The target is a mycothiol-dependent maleylpyruvate isomerase metal-binding domain-containing protein from the Nitrospinae/Tectomicrobia group. Its site poses a mixed chemical problem: aromatic rings lie among lysines and arginines, across both helices and loops, so a binder must cover greasy surface while accommodating positive charge. All structures and binding outcomes here are computed, not measured.

Target sequence: MQEDHPVWREDCLSRIPLVQSETSRLSALWRGLSDEEWDRDTFCPGWTAATAISHVTTGGAFYHNTVRRALDGLPPEPPYGGDAKEFWAIRKVKGEELMALPRAEMMDIFDSTSADLQESLERITEADLDKPGYHPRGLTNLKAWIGMRLVELVVHDWDVRFEKESPCAVVPQGAEGMLVFIPDTLARLFNVRDKQPFEGRFHFRSTAPGRGWTLEVAGEEASVSAEVSGDYDAVIETDAEAHLLLPYGRLKREEAEKDGRLRVEGDVSAAGRLLGVVYCKY

Starting binder, a 69-residue minibinder: SEKELQSLLNFAFPLINYEDLSIEEAYEVFKIVDPENPLTLEEFRKRYAELKGRISDLSPGQRRQERLK

Modelled complex:
């Protein structure tokens, strides 16, 4: 039975102002890109900066609709009326339409849809955090929607800067800000796919800032808790930036272990099974 | 062509790698977006597999990551 500890829920709510400040910062930075930078490749295969920005922009309208509906007590229905495949098709088309606009016009839409989303996010109270919103992968609670917007801003900022900064780092406020969402993110990303279901209990630790949580695997499902006690099959320890970049595939496990950033202690085989399903993007 | 390869990667890679669609599901999305395109599922699979094998050629950042494997 997962206990409803107040740790992290209040911390997740406290990140809503960070979504606004990152939005404002990126609006200024992205408006300031040169034409060459606007069309330059990002970390994401096949994506230019324009592509990444259009994706974040379409996300703003989608996220606003989902959060607003949940807060208004309306059913968590798909924003485009179809199934998941139609959702992705329509979102792709909307992104292409944005990219056909003058840059300044796309950035104005980014600002206005982000402002709408921010207004909805600022309505969220602790009591609202478990309310469901539509996502094509399945219903997802409002706590997760705060983190999903923040990660879109923080990680795509990193993606856009990757080609021109070596080394490229996630902005410190973004890495620290995202850490409180990482436990739920790992549970949400957990998918055995074509691998065998397994059992395991894992202790995750962050070294800066210091936080710890438990991830428990029960067959095809994973759950997380802020409680850190009892026996674990393995301990997984890294810094806040790596806790963000690893599950999103921007940092590879082998690279992080080689550099001493990621430490795995205990049952290495059990950890390998877990990390193979949560660190598998790319 | 290189332009066709880039467009396919732009389209399919995030659906499969971030959104957990199967390659068949990604193809279904592709057909909704571009119903006039004659590309078959078998051809879509082959092109995606080829692109996945060449991922390091798409950006300097991806090449740097591939060298650390």
């Amino acid at each position: 039975m997962q206990e409803d500890h107040p740790v992290w829920r209040e911390d997740c709510l406290s990140r809503i102002p960070l979504v606004q400040s990152e939005t404002s910062r990126l609006s200024a930075l992205w408006r300031g890109l040169s034409d060459e930078e606007w069309d330059r490749d990002t970390f994401c295969p096949g994506w230019t900066a324009a592509t990444a920005i259009s994706h974040v922009t379409t996300g703003g309208a989608f996220y606003h609709n989902t959060v607003r509906r949940a807060l208004d007590g309306l059913p968590p229905e798909p924003p485009y009326g179809g199934d998941a495949k139609e959702f992705w098709a329509i979102r792709k088309v909307k992104g292409e339409e944005l990219m056909a606009l003058p840059r300044a016009e796309m950035m104005d839409i980014f600002d206005s849809t982000s402002a709408d989303l921010q207004e909805s996010l600022e309505r969220i109270t602790e009591a609202d955090l478990d309310k469901p919103g539509y996502h094509p992968r399945g219903l997802t609670n409002l706590k997760a929607w705060i983190g999903m917007r923040l990660v879109e801003l923080v990680v795509h900022d990193w993606d856009v800067r990757f080609e021109k900064e070596s080394p490229c780092a996630v902005v410190p406020q973004g890495a620290e800000g995202m850490l409180v969402f990482i436990p739920d993110t790992l549970a949400r990303l957990f998918n055995v796919r074509d691998k065998q279901p397994f059992e395991g209990r894992f202790h995750f630790r962050s070294t800066a800032p210091g936080r710890g949580w438990t991830l428990e695997v029960a067959g095809e499902e994973a759950s997380v808790s802020a409680e850190v006690s009892g026996d674990y099959d393995a301990v997984i320890e890294t810094d806040a930036e790596a806790h963000l970049l690893l599950p999103y595939g921007r940092l590879k496990r082998e690279e992080a272990e080689k550099d001493g950033r990621l430490r795995v202690e205990g049952d290495v085989s059990a950890a390998g099974r877990l990390l193979g399903v949560v660190y598998c993007k790319y | 062509s290189e332009k066709e390869l880039q467009s396919l990667l732009n389209f399919a890679f995030p659906l499969i790698n971030y959104e957990d669609l199967s390659i068949e599901e990604a193809y279904e999305v592709f057909k909704i977006v571009d119903p006039e395109n004659p590309l078959t599922l078998e051809e879509f699979r082959k092109r995606y597999a080829e692109l996945k094998g060449r991922i390091s050629d798409l950006s300097p950042g991806q090449r740097r990551q591939e060298r650390l494997k």

Each variant changes the running best, initially this starting design. Changed residues are the binder's, and the partners they touch are the target's.

## Variant 1: V33Q and L68N

Val33, in helix 2, rests against target Ala89 and Lys92; Leu68, in helix 4, grazes Glu255. Would this variant bind more weakly than the running best, or more strongly?

Prediction: More weakly, most likely. Gln33 keeps both partners and hydrogen-bonds to Ala89's backbone, but Asn68 has no lasting contact, and binder Glu19 loses its salt bridge to target Arg137. That loss may contribute.

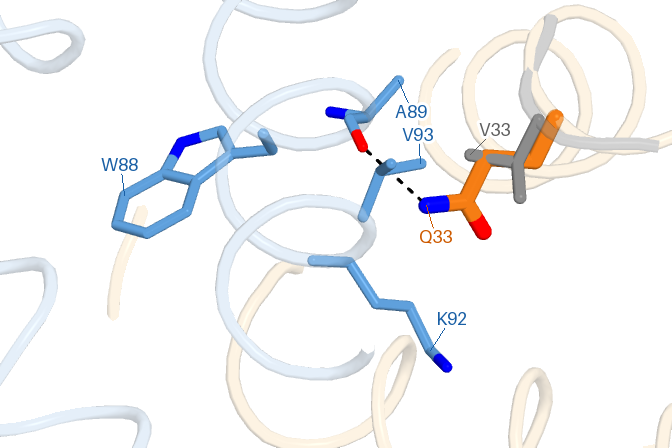
V33Q beside target Trp88, Ala89 and Lys92, with the old side chain gray, the new one orange and target residues blue. In every panel, a dashed line is a polar contact in that particular model; the text follows the consensus of the predictions, so the two can differ.

## Variant 2: F11Y and Q65L

Phe11, in helix 1, lies against target Lys92. Gln65, in helix 4, touches Phe43 and hydrogen-bonds to Arg250's backbone. With these changes, would binding get stronger?

Prediction: No, it would weaken greatly. No reliable bound arrangement emerges. Leucine cannot make glutamine's side-chain hydrogen bonds, a possible cause.

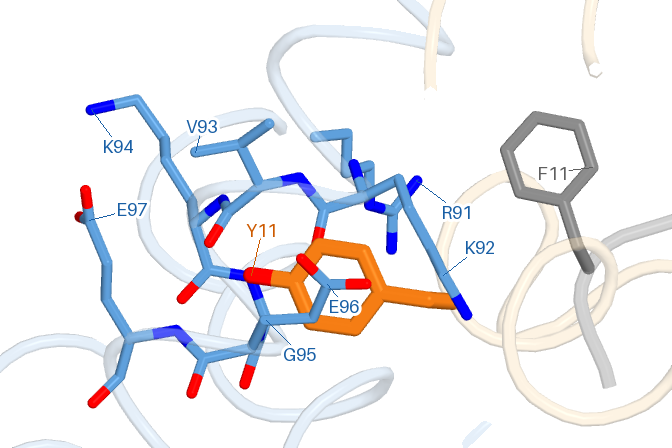
F11Y overlaid on the earlier pose, near target Arg91, Lys92 and Glu96.

## Variant 3: I32Y and Q62V

Ile32, in helix 2, meets target Lys85, Glu86 and Ala89; Gln62, in helix 4, meets Phe43 and Pro45. Is this a better, worse or equivalent binder?

Prediction: A much worse binder. Its placement is uncertain. Tyrosine may crowd the target helix, or branched valine may suit helix 4 poorly.

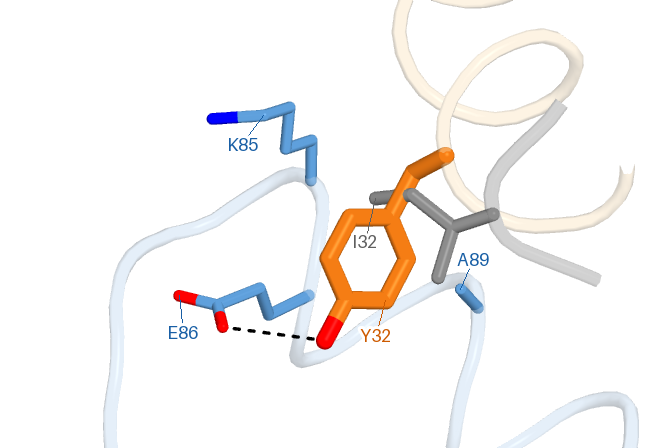
I32Y with target Lys85, Glu86 and Ala89.

## Variant 4: G61Y and Q62T

In helix 4, Gly61's backbone hydrogen-bonds to target Glu163, while Gln62 touches Phe43 and Pro45. How would these changes affect engagement?

Prediction: They weaken it sharply, leaving no dependable pose. Both replacements tried at 62 are short and branched, which may matter, though the ring at 61 could also clash.

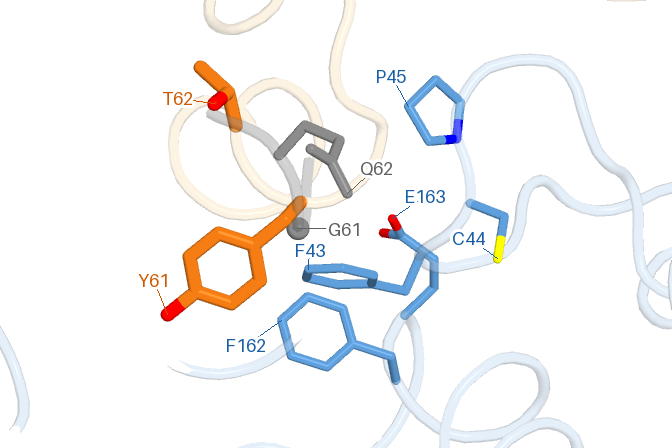
G61Y and Q62T overlaid on the earlier pose, near target Phe43, Pro45 and Glu163.

## Variant 5: F11L and L58M

Phe11 contacts target Lys92; loop residue Leu58 has no regular partner. Would binding be weaker or stronger?

Prediction: Probably neither; roughly equal. Leu11 still covers Lys92, and Met58 brushes Lys252. An aliphatic side chain apparently suffices against lysine's hydrocarbon stem. The running best stays.

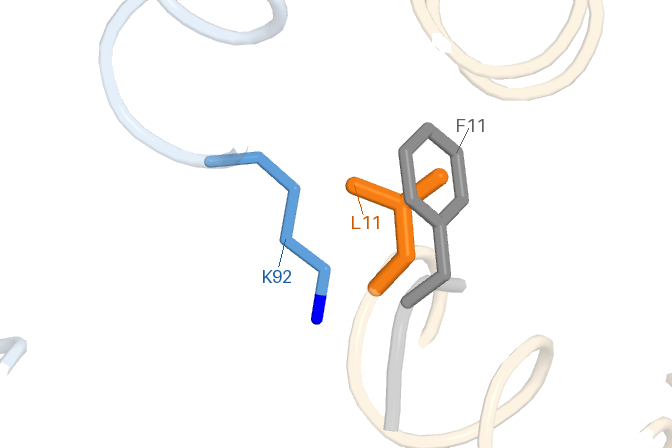
F11L with target Lys92.

## Variant 6: L9A and F13G

In helix 1, Leu9 and Phe13 both press on target Pro45, and Phe13 also on Tyr282. Would these changes strengthen binding?

Prediction: No, it would weaken considerably. Ala9 and Gly13 only skim Pro45, the binder shifts, and its Asn10, Tyr18 and Ile32 lose packing contacts. Stripping away hydrophobic surface probably unseats the helix, and glycine may destabilize it.

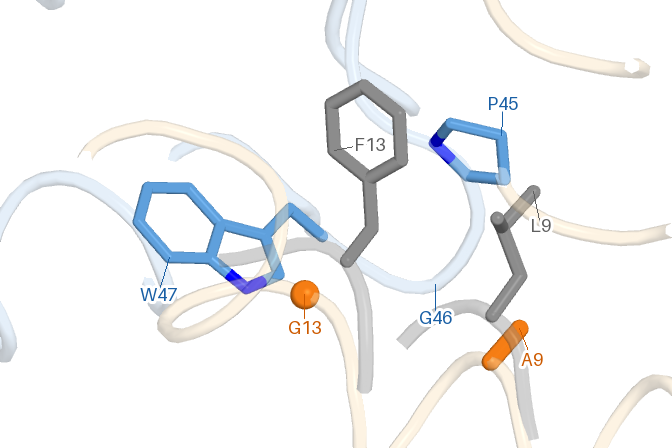
L9A and F13G near target Pro45, Gly46 and Trp47, with the old binder overlaid on the new pose.

## Variant 7: L9Y and Y18L

Leu9 touches target Pro45. Tyr18, also in helix 1, hydrogen-bonds to Arg250 and Tyr282 and leans on the latter. Better binder, worse or equivalent?

Prediction: Far worse, with no trustworthy placement. Leucine gives up the hydrogen-bonding hydroxyl, but added bulk at 9 could equally be responsible.

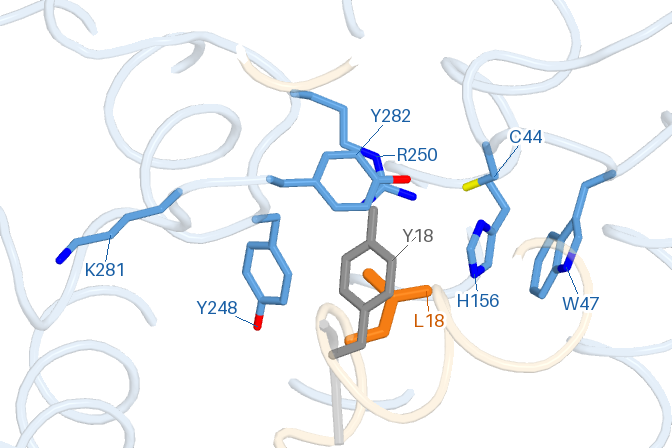
Y18L with target Tyr248, Arg250 and Tyr282.

## Variant 8: F11Y and N17E

Phe11 rests on target Lys92; Asn17, in helix 1, grazes Lys281 and Tyr282. How would engagement change?

Prediction: It strengthens, making this the running best. Tyr11 contacts Trp88 and Lys92 and hydrogen-bonds to Trp88's backbone. Glu17 only brushes Lys281, though its charge may suit the basic surroundings. Binder Asp20 replaces Glu19 in pairing with target Arg137. Neither change is isolated, but Q65L now looks the likelier problem in variant 2.

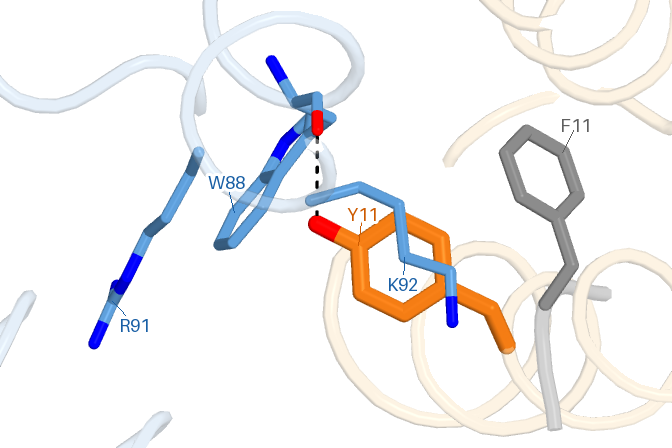
F11Y with target Trp88, Arg91 and Lys92.

## Variant 9: Y18M and R64Q

Tyr18 now sits against target Leu189 and Tyr248. Arg64, in helix 4, touches Phe162 and Glu163 and hydrogen-bonds to Phe162's backbone. Would binding be weaker or stronger?

Prediction: Roughly equal, so neither change is kept. Met18 contacts Tyr248 and Cys280, and its backbone hydrogen-bonds to Arg137. Gln64 preserves the Phe162 interactions. Both seem adequate substitutes.

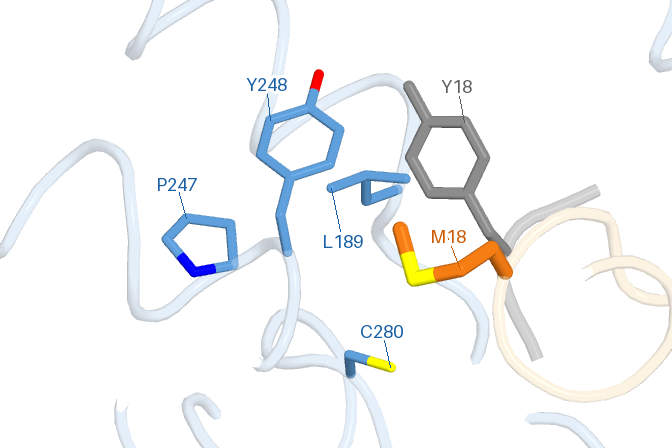
Y18M with target Leu189, Tyr248 and Cys280.

## Variant 10: Y18L and D20E

Tyr18 touches target Leu189 and Tyr248. Loop residue Asp20 forms salt bridges with Arg137 and Arg193 and hydrogen-bonds to Asn191. Would these changes strengthen binding?

Prediction: No, it would weaken greatly. Yet Leu18 packs much as methionine does, and Glu20 keeps aspartate's partners. The contacts do not explain this result.

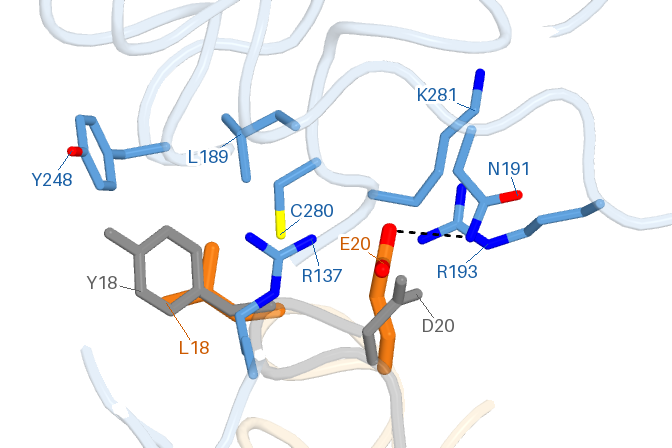
Y18L and D20E with target Arg137, Asn191, Arg193 and Tyr248.

## Variant 11: E17N and Y18W

Glu17 grazes target Lys281, while Tyr18 meets Leu189 and Tyr248. Better binder, worse or equivalent?

Prediction: Much worse, without a credible bound pose. Tryptophan may be too large here, although reverting position 17 also removes a potentially helpful charge.

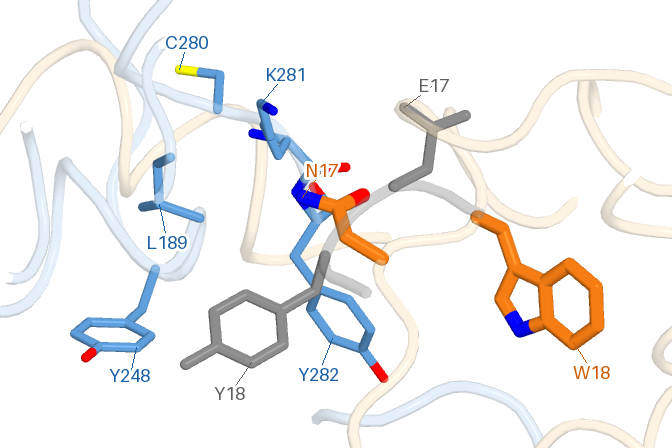
E17N and Y18W overlaid on the earlier pose, near target Leu189, Tyr248 and Lys281.

## Variant 12: P14W and L21F

Pro14, in helix 1, contacts target Tyr282; loop residue Leu21 contacts Trp88. How would engagement change?

Prediction: It strengthens, giving a new running best. Trp14 reaches Trp47 and His55, while Phe21 spreads across Ala84, Lys85 and Trp88. Binder Glu19 regains target Arg137, though Tyr18 leaves Tyr248. The larger rings plausibly bury more surface, and removing proline may steady the helix; the credit cannot be divided.

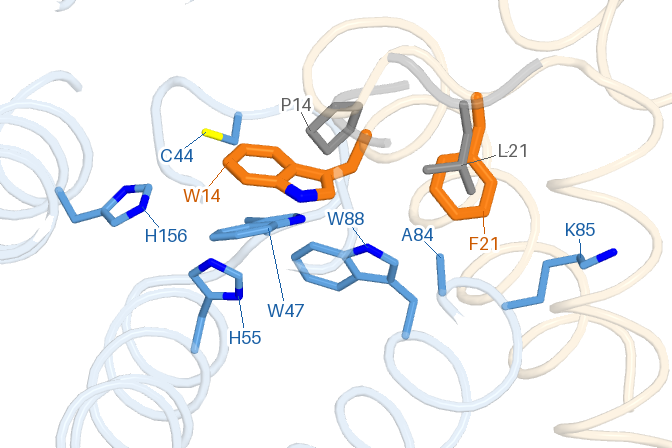
P14W and L21F with target Trp47, His55, Ala84, Lys85 and Trp88.

## Variant 13: P60Y and R63V

In helix 4, Pro60 has no persistent partner, while Arg63 hydrogen-bonds to target Tyr282 and Phe43's backbone. Would binding be weaker or stronger?

Prediction: Probably neither, and the running best stands. Tyr60 skims Glu255; Val63 skims Phe162 and Tyr282. Arginine's hydrogen bonds seem dispensable, unless the change at 60 compensates.

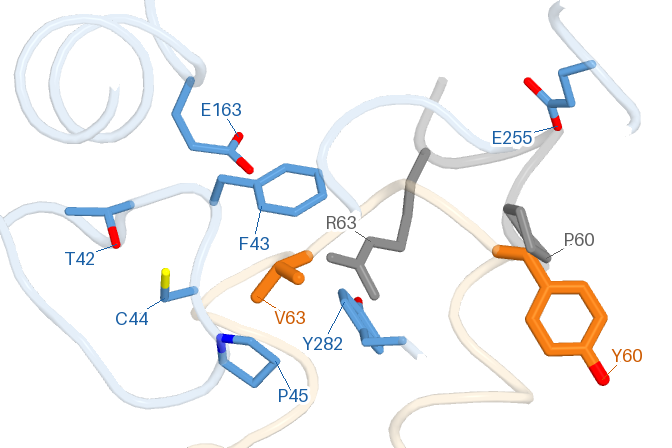
P60Y and R63V with target Phe43, Glu255 and Tyr282.

## Variant 14: E28D and K69Q

Glu28, in helix 2, lies against target Lys85 and forms a salt bridge with it; terminal Lys69 has no steady partner. Would these changes strengthen binding?

Prediction: No, it would stay about the same, and neither is kept. Asp28 retains both interactions and Gln69 remains unengaged, suggesting either acid can serve Lys85.

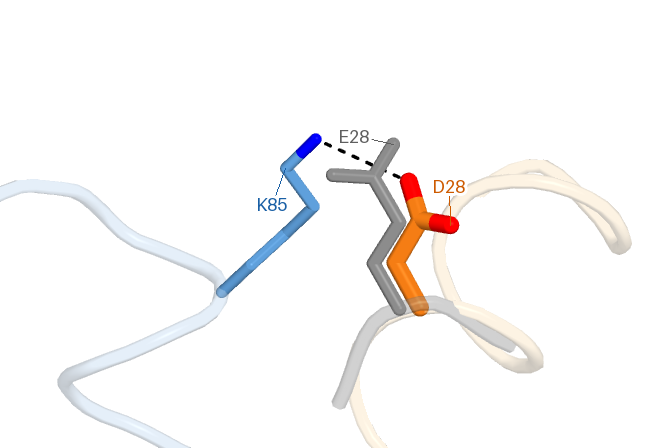
E28D with target Lys85.

## What this target wants

Variant 12 is the best overall. It carries F11Y, P14W, N17E and L21F, and is predicted to bind far better than the start.

Final sequence: SEKELQSLLNYAFWLIEYEDFSIEEAYEVFKIVDPENPLTLEEFRKRYAELKGRISDLSPGQRRQERLK

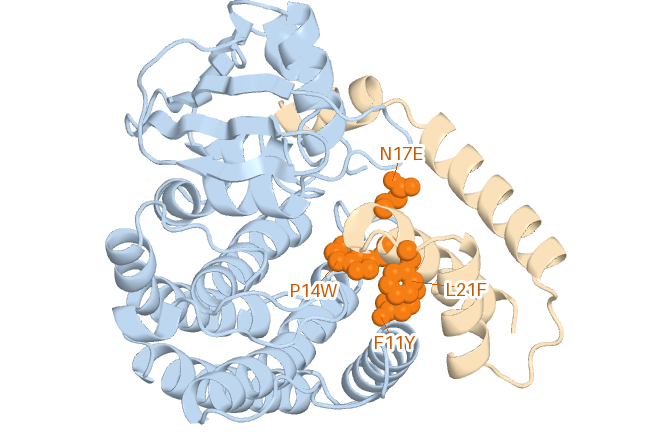
The final complex, with the target pale blue, the binder pale orange and side chains that differ from the start as orange spheres.

The predictions favor an aromatic face on helix 1 and its following loop: binder Tyr11 against target Trp88 and Lys92, Phe13 against Pro45 and Tyr282, Trp14 against Trp47 and His55, and Phe21 against Trp88. In helix 2, the favored design uses aliphatic Val29, Ile32 and Val33 to cover the target helix around Ala89. Acids at binder positions 19, 20 and 28 meet target Arg137, Arg193 and Lys85, respectively.

The predictions discourage shrinking binder positions 9 and 13 together. They also suggest caution with leucine or tryptophan at 18, short branched residues at 62 and leucine at 65, although each was tried only alongside another change.